User: What is the target, and where does the binder sit on it?

Expert: The target is a cupin from Lysobacter. The site spans several strands and neighbouring loops, plus a short helical stretch, and mixes charged and nonpolar side chains. A 77-residue minibinder meets it through helices 1 and 2. All structures and binding effects here are predictions, plausible but unmeasured.

User: These are the starting sequences.

Target: MSATVLRGAGYTAERAWGSTVVATFGDIEASVHWTDAGYPWHVNDGDELFVVLAGTVDMHWRRPGDPVQVATLEAGDLWSGKAGIEHRAVPRGQARVLVMETPFADTLVDAG

Binder: QLLKGMTPKEFKRRFKKEVHENLSPEEMEKNVKPLREIQKNGDEIGKLVNEGNVDEVLEKLKDYPEVQKIFKEVVYQ

Structure prediction before any mutation:
């Protein structure tokens, strides 16, 4: 028996961006996160898929040195970030998101 | 006692997990400099853990007690 159900829209964690891994595909982990606070600016050296399961998330992103772009993501919306894109996800209230990425590639960057 | 046998990949995953469990996003921003250094050097640090000597890393973290504590929790039992 190897199937489970996670009700992602109701997932909670002890701290902002707390998460649980729900699947792996080779080197890619799929994890569900709960958050009520913005995540610091960071960059991934691989591609990332960010899917809003519940709530609203303002995704901020930029090429290094470029002006910030912003999109408001609702449940069902996906943000696809290429390697090297700096980004910061900011929920409005609480949000639950599915993130698919290589799990070891994130590096924090200066906000400025 | 150092957790021998930990791969660089496993070190990076555990460190990220401990950061998320112990630091708020605001605290992460305050500690960007040491956190970024550990993240960029995760392969090298994982290698040092397996060699049994993390003293240089601990010394570099002496001015960042919150990050040093997290690092210790990842590399020691």
């Amino acid at each position: 028996m190897s199937a489970t159900v996670l009700r992602g829209a109701g997932y909670t964690a002890e701290r902002a961006w707390g998460s649980t891994v729900v699947a792996t595909f080779g080197d890619i982990e799929a994890s569900v996160h709960w958050t009520d606070a913005g995540y610091p600016w960071h960059v991934n050296d691989g591609d990332e898929l960010f899917v809003v399961l519940a709530g609203t998330v303002d995704m901020h992103w930029r090429r290094p040195g470029d002006p910030v772009q912003v999109a408001t993501l609702e449940a069902g919306d996906l943000w696809s970030g290429k390697a090297g894109i700096e980004h910061r996800a900011v929920p409005r209230g609480q949000a639950r998101v599915l993130v698919m990425e290589t799990p070891f590639a994130d590096t924090l960057v200066d906000a400025g | 006692q150092l957790l021998k046998g930990m791969t660089p990949k496993e070190f990076k995953r555990r460190f990220k997990k401990e950061v998320h469990e112990n630091l708020s996003p605001e605290e992460m921003e305050k500690n960007v400099k040491p956190l970024r250094e550990i993240q960029k050097n995760g392969d090298e640090i994982g290698k040092l853990v397996n060699e049994g000597n993390v003293d240089e890393v601990l010394e570099k973290l002496k001015d960042y007690p919150e990050v040093q504590k997290i690092f210790k929790e990842v590399v020691y039992q």

Each step mutates the baseline, meaning the best binder so far. What does Lys16→Phe do in helix 1?

Expert: It is predicted to weaken binding greatly. Lys16 forms salt bridges with the target's Glu101 and Asp106, and the variant has no reliable placement. An uncharged ring probably suits this acidic patch poorly.

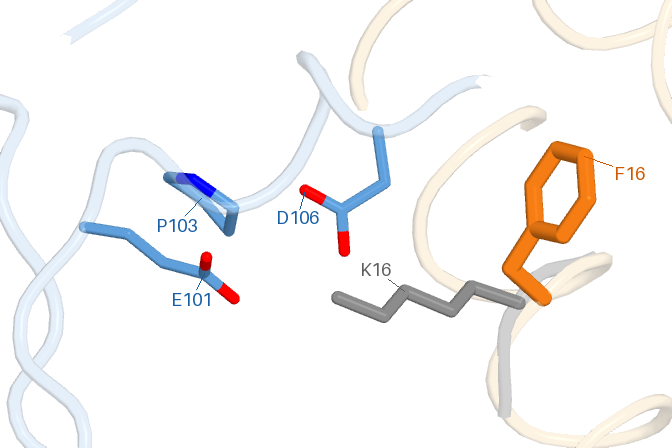
Lys16→Phe, laid onto the earlier pose near target Glu101, Pro103 and Asp106, with the old side chain gray, the new one orange and target residues blue. These views use one predicted model apiece and draw its polar contacts as dashes; the description keeps to bonds found in a majority of the models.

User: What about His20→Val, a turn further along?

Expert: Predicted binding is weaker. His20 rests against the target's Tyr39 and hydrogen-bonds to it. The variant's pose is uncertain, but valine's side chain cannot make that bond, which may explain the setback.

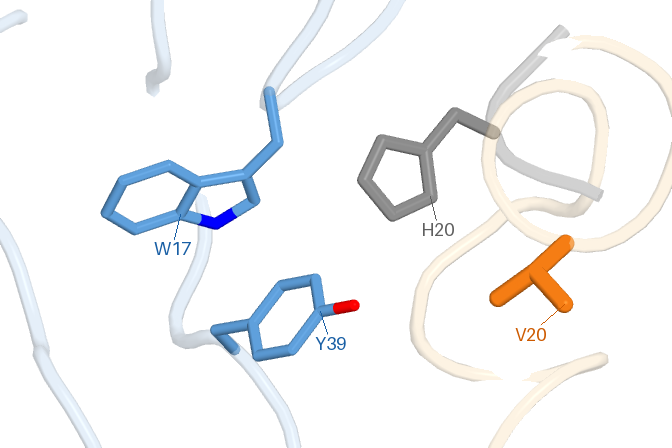
His20→Val, laid onto the earlier pose near target Trp17 and Tyr39.

User: And Glu27→Val in helix 2?

Expert: It is predicted to be tolerated, with no real gain. Glu27 only grazes the target's Arg15, and valine makes no lasting contact. Binder Lys40 also loses touch with target Thr107, apparently at little cost. The starting design stays the baseline.

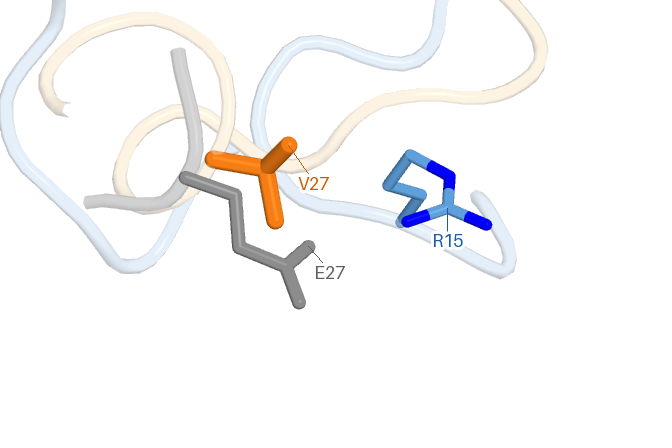
Glu27→Val beside target Arg15.

User: How does Lys40→Arg fare?

Expert: Expected affinity is essentially unchanged. Both long, positive side chains lie against the target's Thr107, so this helix 2 position seems to accept either. Lysine is kept.

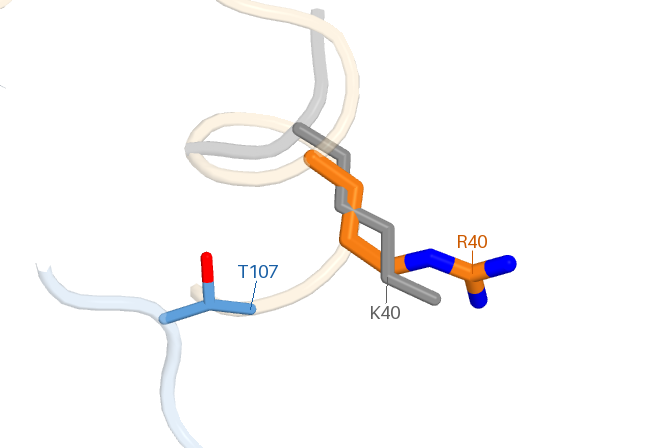
Lys40→Arg beside target Thr107.

User: What happens with Pro25→His/Glu29→Ile?

Expert: The pair is predicted to be very damaging. In helix 2, Pro25 touches the target's Ala16, while Glu29 lies against target Pro40 and forms a salt bridge with Arg88. The variant cannot be placed with confidence. Isoleucine removes the charge and histidine adds bulk, so either could be responsible.

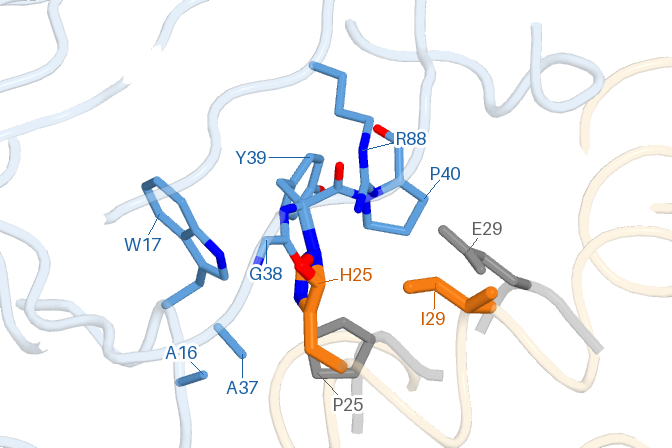
Pro25→His/Glu29→Ile, with target residues including Ala16, Pro40 and Arg88.

User: And Asn22→Gln/Gln39→Ile?

Expert: This variant is expected to be a weaker binder. Asn22, in helix 1, only brushes the target's Arg15. Gln39, in helix 2, contacts target Thr107 and hydrogen-bonds to the Leu108 backbone, which isoleucine's side chain cannot do. That makes Gln39 the likelier cause, though the mutations come together and the new pose is unreliable.

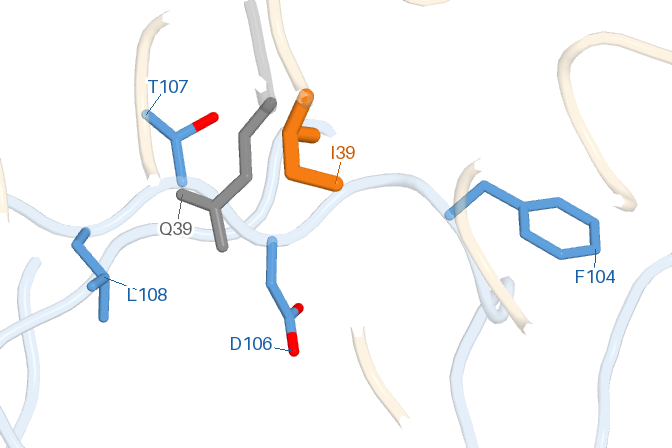
Gln39→Ile, laid onto the earlier pose near target Thr107 and Leu108.

User: What does His20→Glu do?

Expert: It is expected to enhance affinity, and it becomes the baseline. Glutamate keeps the hydrogen bond to the target's Tyr39, though the ring's packing is gone in this model. A carboxylate is a good acceptor for a tyrosine hydroxyl, so the bond may be better than histidine's. Together with the valine result, this suggests that position 20 needs a hydrogen-bonding group.

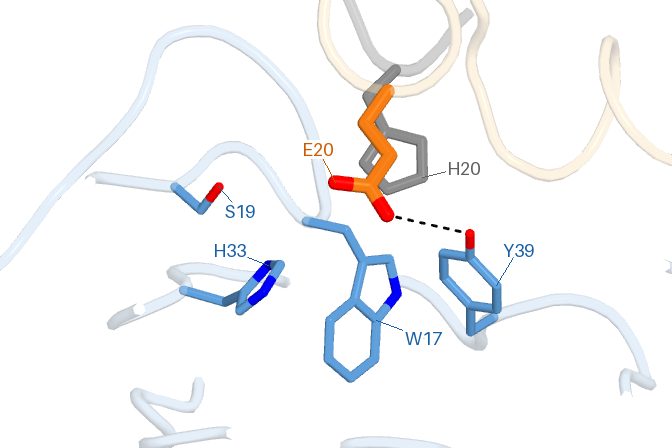
His20→Glu among target Trp17, Ser19, His33 and Tyr39.

User: On that baseline, what comes of Glu21→Asn/Met28→Gln?

Expert: The combination is predicted to weaken binding. In helix 1, Glu21's backbone hydrogen bond with target Arg15 gives way to a bond from Asn21 to the target's Ser19 backbone. In helix 2, Met28 nestles against target Tyr39 and Pro40, which the more polar glutamine only skims.

Binder Lys17 gains a salt bridge to target Glu29 and a hydrogen bond to Ser31. However, binder Glu20 loses its bond to Tyr39 and approaches the like-charged target Glu101. The losses seem to outweigh the gains, though neither mutation can be singled out.

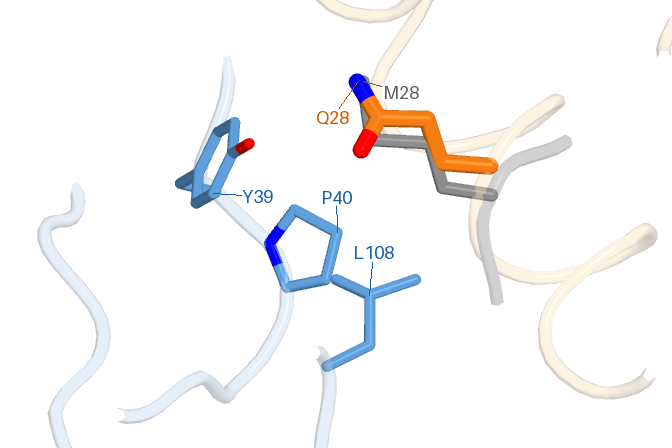
Met28→Gln near target Tyr39, Pro40 and Leu108.

User: What about Pro25→Thr/Met28→Ser?

Expert: Predicted binding is far weaker. Pro25 sits against the target's Ala16 and Gly38, and Met28 covers its Tyr39 and Pro40. No dependable pose emerges for the variant. Serine is probably too short and polar to replace methionine, but removing proline may matter too.

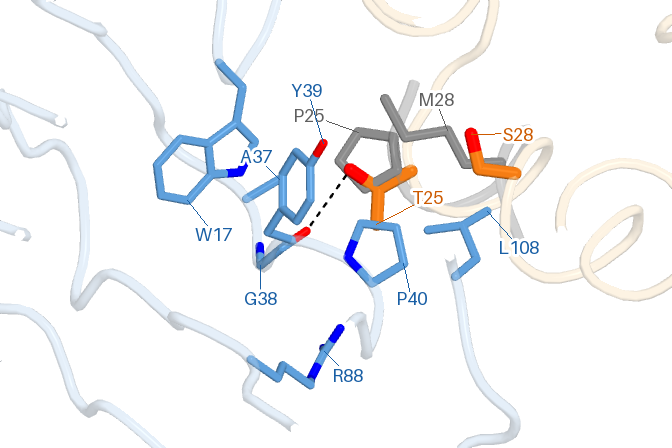
Pro25→Thr/Met28→Ser, with target residues including Gly38, Tyr39 and Pro40.

User: And Glu21→Lys/Glu29→Met?

Expert: These are expected to reduce affinity sharply. Lys21 retains the backbone hydrogen bond with target Arg15. Met29 still touches target Pro40 but has no charge to pair with Arg88. The missing salt bridge is the visible suspect, although the charge reversal at 21 could contribute.

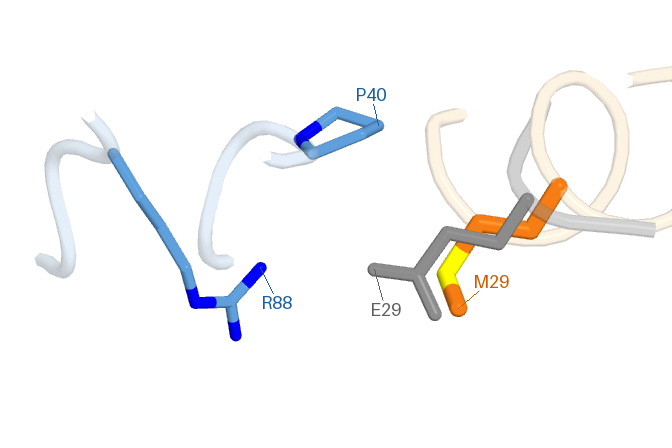
Glu29→Met beside target Pro40 and Arg88.

User: How does Asn53→Asp, in a loop, turn out?

Expert: It is predicted to be damaging. Neither residue makes a sustained contact with the target, so the contacts offer no explanation.

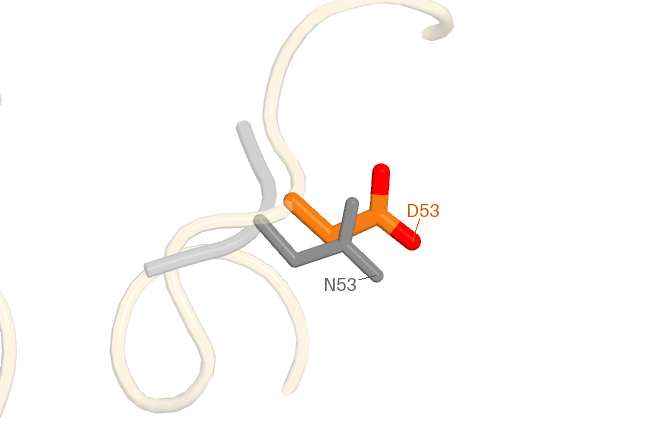
Asn53→Asp, with no target residue close enough to be drawn.

User: What does Lys16→Phe do with Glu20 in place?

Expert: The variant is expected to be a much weaker binder here too. Lys16 bridges the target's Glu101 and Asp106 and also lies against the latter, while phenylalanine leaves the pose unresolved. The same result on both backgrounds suggests that these acids need a positive partner.

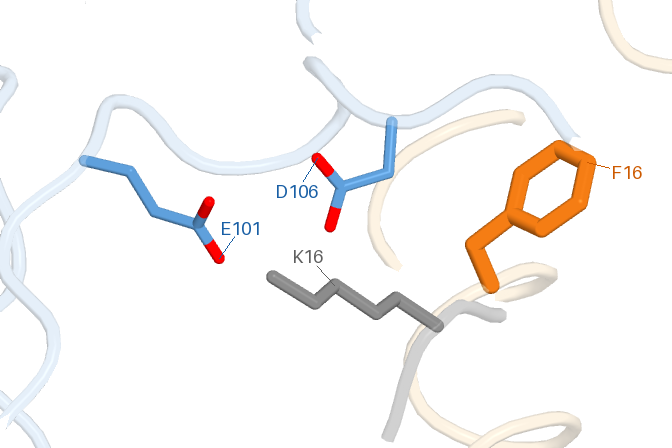
Lys16→Phe near target Glu101 and Asp106.

User: And Glu29→Asn alone?

Expert: It is predicted to weaken binding severely. Asparagine keeps the contact with target Pro40 but loses the salt bridge to Arg88. This step isolates position 29, and it agrees with the pairs containing isoleucine and methionine. Glutamate's charge and reach appear to be what count, since a shorter, neutral polar group is no substitute.

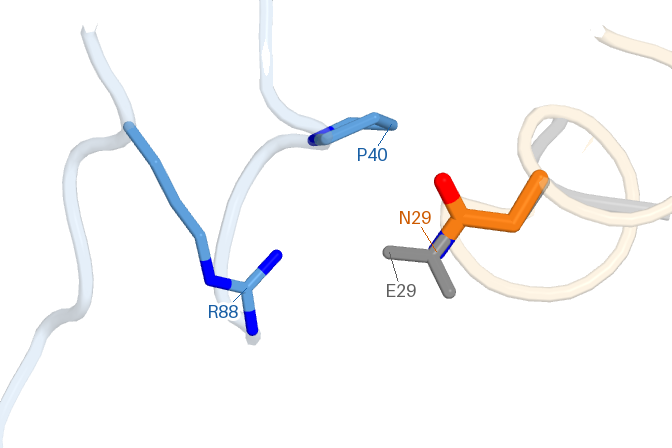
Glu29→Asn beside target Pro40 and Arg88.

User: What happens with Arg36→Ala/Tyr64→His?

Expert: Predicted binding is much stronger, and both mutations enter the baseline. Arg36, in helix 2, forms a salt bridge with target Asp110 and hydrogen-bonds to the Leu108 backbone. Alanine gives up both and sits against Leu108. Binder Val32 shifts from Leu108 to Asp110, binder Lys33 also meets Asp110, and binder Lys17 gains a salt bridge with target Glu29.

A small side chain may let the helix settle more comfortably against this stretch. Loop position 64 has no stable target contact before or after, but no variant separates the mutations, so the credit belongs to the pair.

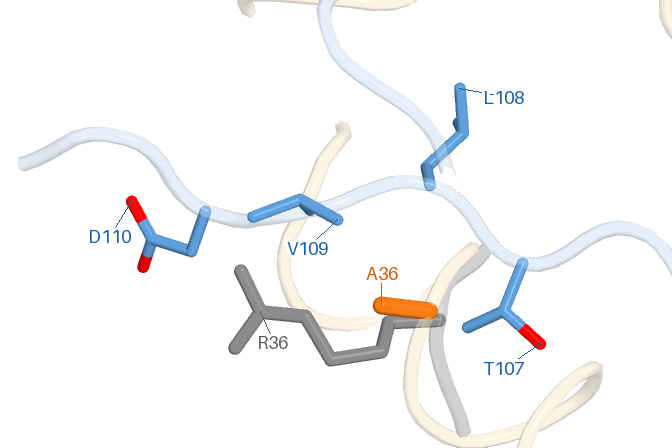
Arg36→Ala beside target Thr107, Leu108, Val109 and Asp110.

User: From there, what does Lys9→Glu do in helix 1?

Expert: It is expected to reduce affinity substantially. Lys9 forms a salt bridge with the target's Asp27 and leans on its Phe104. Glutamate keeps the ring contact, but its charge would tend to repel Asp27. Binder Lys16 also loses contact with target Pro103, and binder Lys17 its bridge to target Glu29, suggesting that the disturbance spreads along the helix.

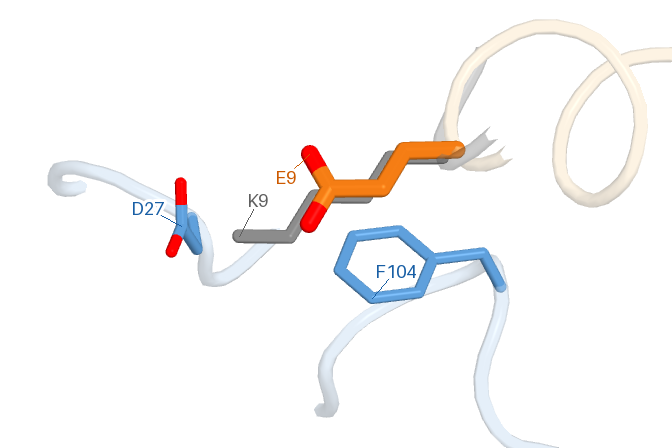
Lys9→Glu near target Asp27 and Phe104.

User: What about Lys16→Arg/Ala36→Val?

Expert: Together they are predicted to be damaging. Arg16 keeps the salt bridge to target Asp106, touches Phe104 and hydrogen-bonds to Tyr39, but drops Glu101 and Pro103. Val36 reaches target Val109 as well as Leu108.

Helix 1 also rearranges its contacts. Binder Arg13 finds target Asp45 and Ala105, and binder Lys17 meets Phe104, while binder Lys9 and Lys12 leave that ring and Lys9 loses target Asp27. Either larger side chain might push the binder out of position.

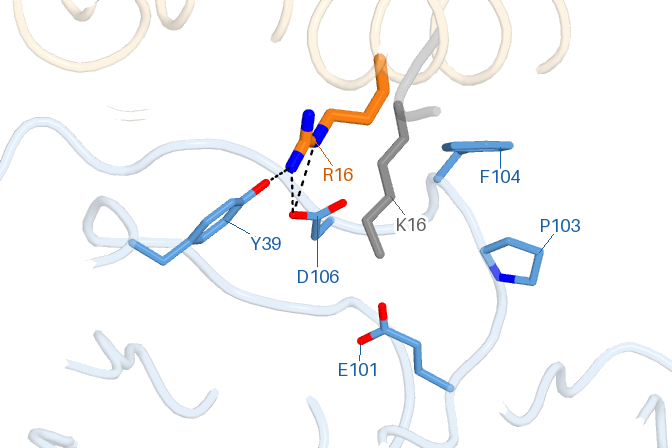
Lys16→Arg among target Tyr39, Glu101, Pro103, Phe104 and Asp106.

User: And Lys9→Leu?

Expert: Predicted binding is far weaker. Leucine still touches target Phe104 but cannot pair with Asp27. Binder Lys17 loses its bridge to target Glu29, and binder Val32 and Lys33 leave target Asp110. Val32 returns to target Leu108 and binder Pro25 meets target Pro40, evidently without compensating. Since neutral and negative replacements both fare badly, the positive charge itself seems to matter.

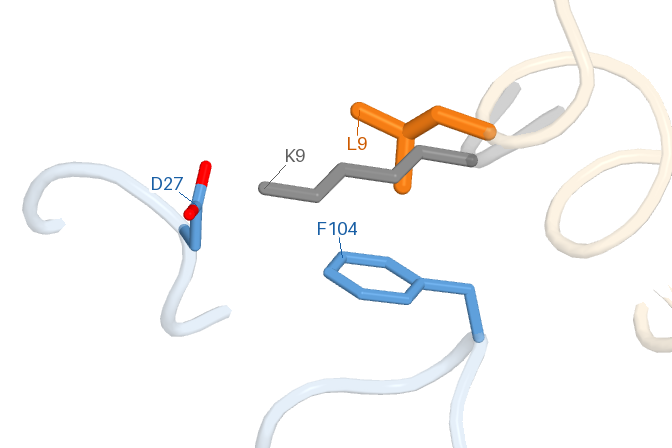
Lys9→Leu near target Asp27 and Phe104.

User: How does Lys12→Leu/Gln39→Val fare?

Expert: It is expected to be a considerably weaker binder. Lys12, in helix 1, lies against target Phe104, and Gln39 touches target Thr107 and bonds to the Leu108 backbone. The variant has no trustworthy pose. Valine, like isoleucine, lacks glutamine's amide, which may explain both results, but Gln39 is never changed alone.

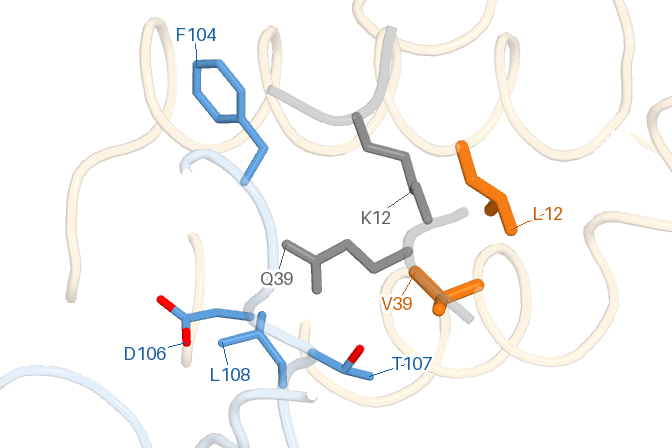
Lys12→Leu/Gln39→Val near target Phe104, Asp106, Thr107 and Leu108.

User: And Glu21→Gln/Leu23→Phe?

Expert: The pair is predicted to be tolerated without improving on the baseline, so it is not kept. Gln21 preserves the backbone hydrogen bond with target Arg15, and loop residue 23 only glances off that arginine as either leucine or phenylalanine. Little changes at the interface, which fits the outcome.

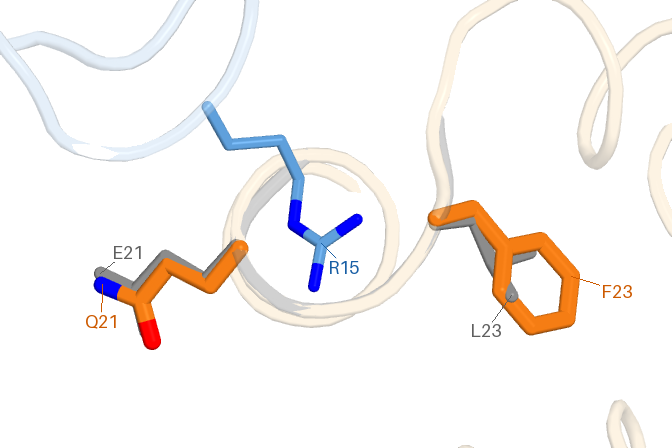
Glu21→Gln/Leu23→Phe beside target Arg15.

User: Which design is best overall?

Expert: The one carrying His20→Glu/Arg36→Ala/Tyr64→His. It is expected to be a much stronger binder than the start, and its interface is modelled with confidence.

Final sequence: QLLKGMTPKEFKRRFKKEVEENLSPEEMEKNVKPLAEIQKNGDEIGKLVNEGNVDEVLEKLKDHPEVQKIFKEVVYQ

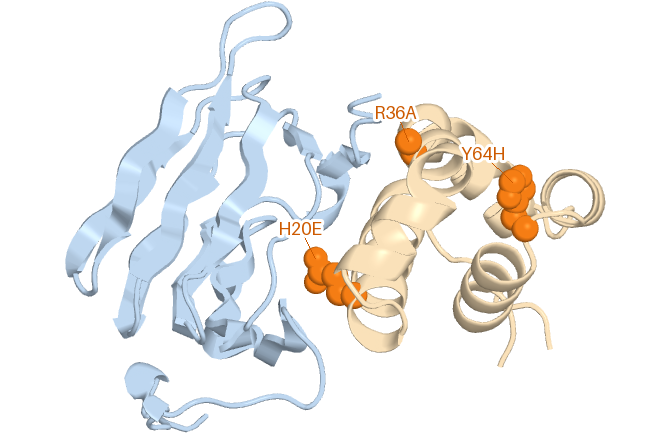
The whole final complex, with the target pale blue, the binder pale orange and side chains that differ from the start as orange spheres.

User: So what does this target want from a binder?

Expert: The predictions favor matched charges above all: binder Lys9 for target Asp27, binder Lys16 for target Glu101 and Asp106, and binder Glu29 for target Arg88. Each has support from single mutations, as does a hydrogen-bonding glutamate at binder position 20, facing target Tyr39. In the final model, binder Arg13 and Lys17 also pair with target Glu29.

With less certainty, because the evidence comes from paired mutations, they favor keeping binder Pro25 against target Ala16 and Gly38, a long nonpolar Met28 over target Tyr39 and Pro40, and Gln39's amide at the target's Leu108 backbone. They also favor a small alanine at binder position 36, accompanied by His64.

Binder positions 23, 27 and 40 accept the substitutions tried. The changes to avoid are neutralizing or reversing the key charges, putting branched nonpolar residues in place of the hydrogen-bonding ones at 20 and 39, enlarging 16 and 36 together, and introducing aspartate at 53.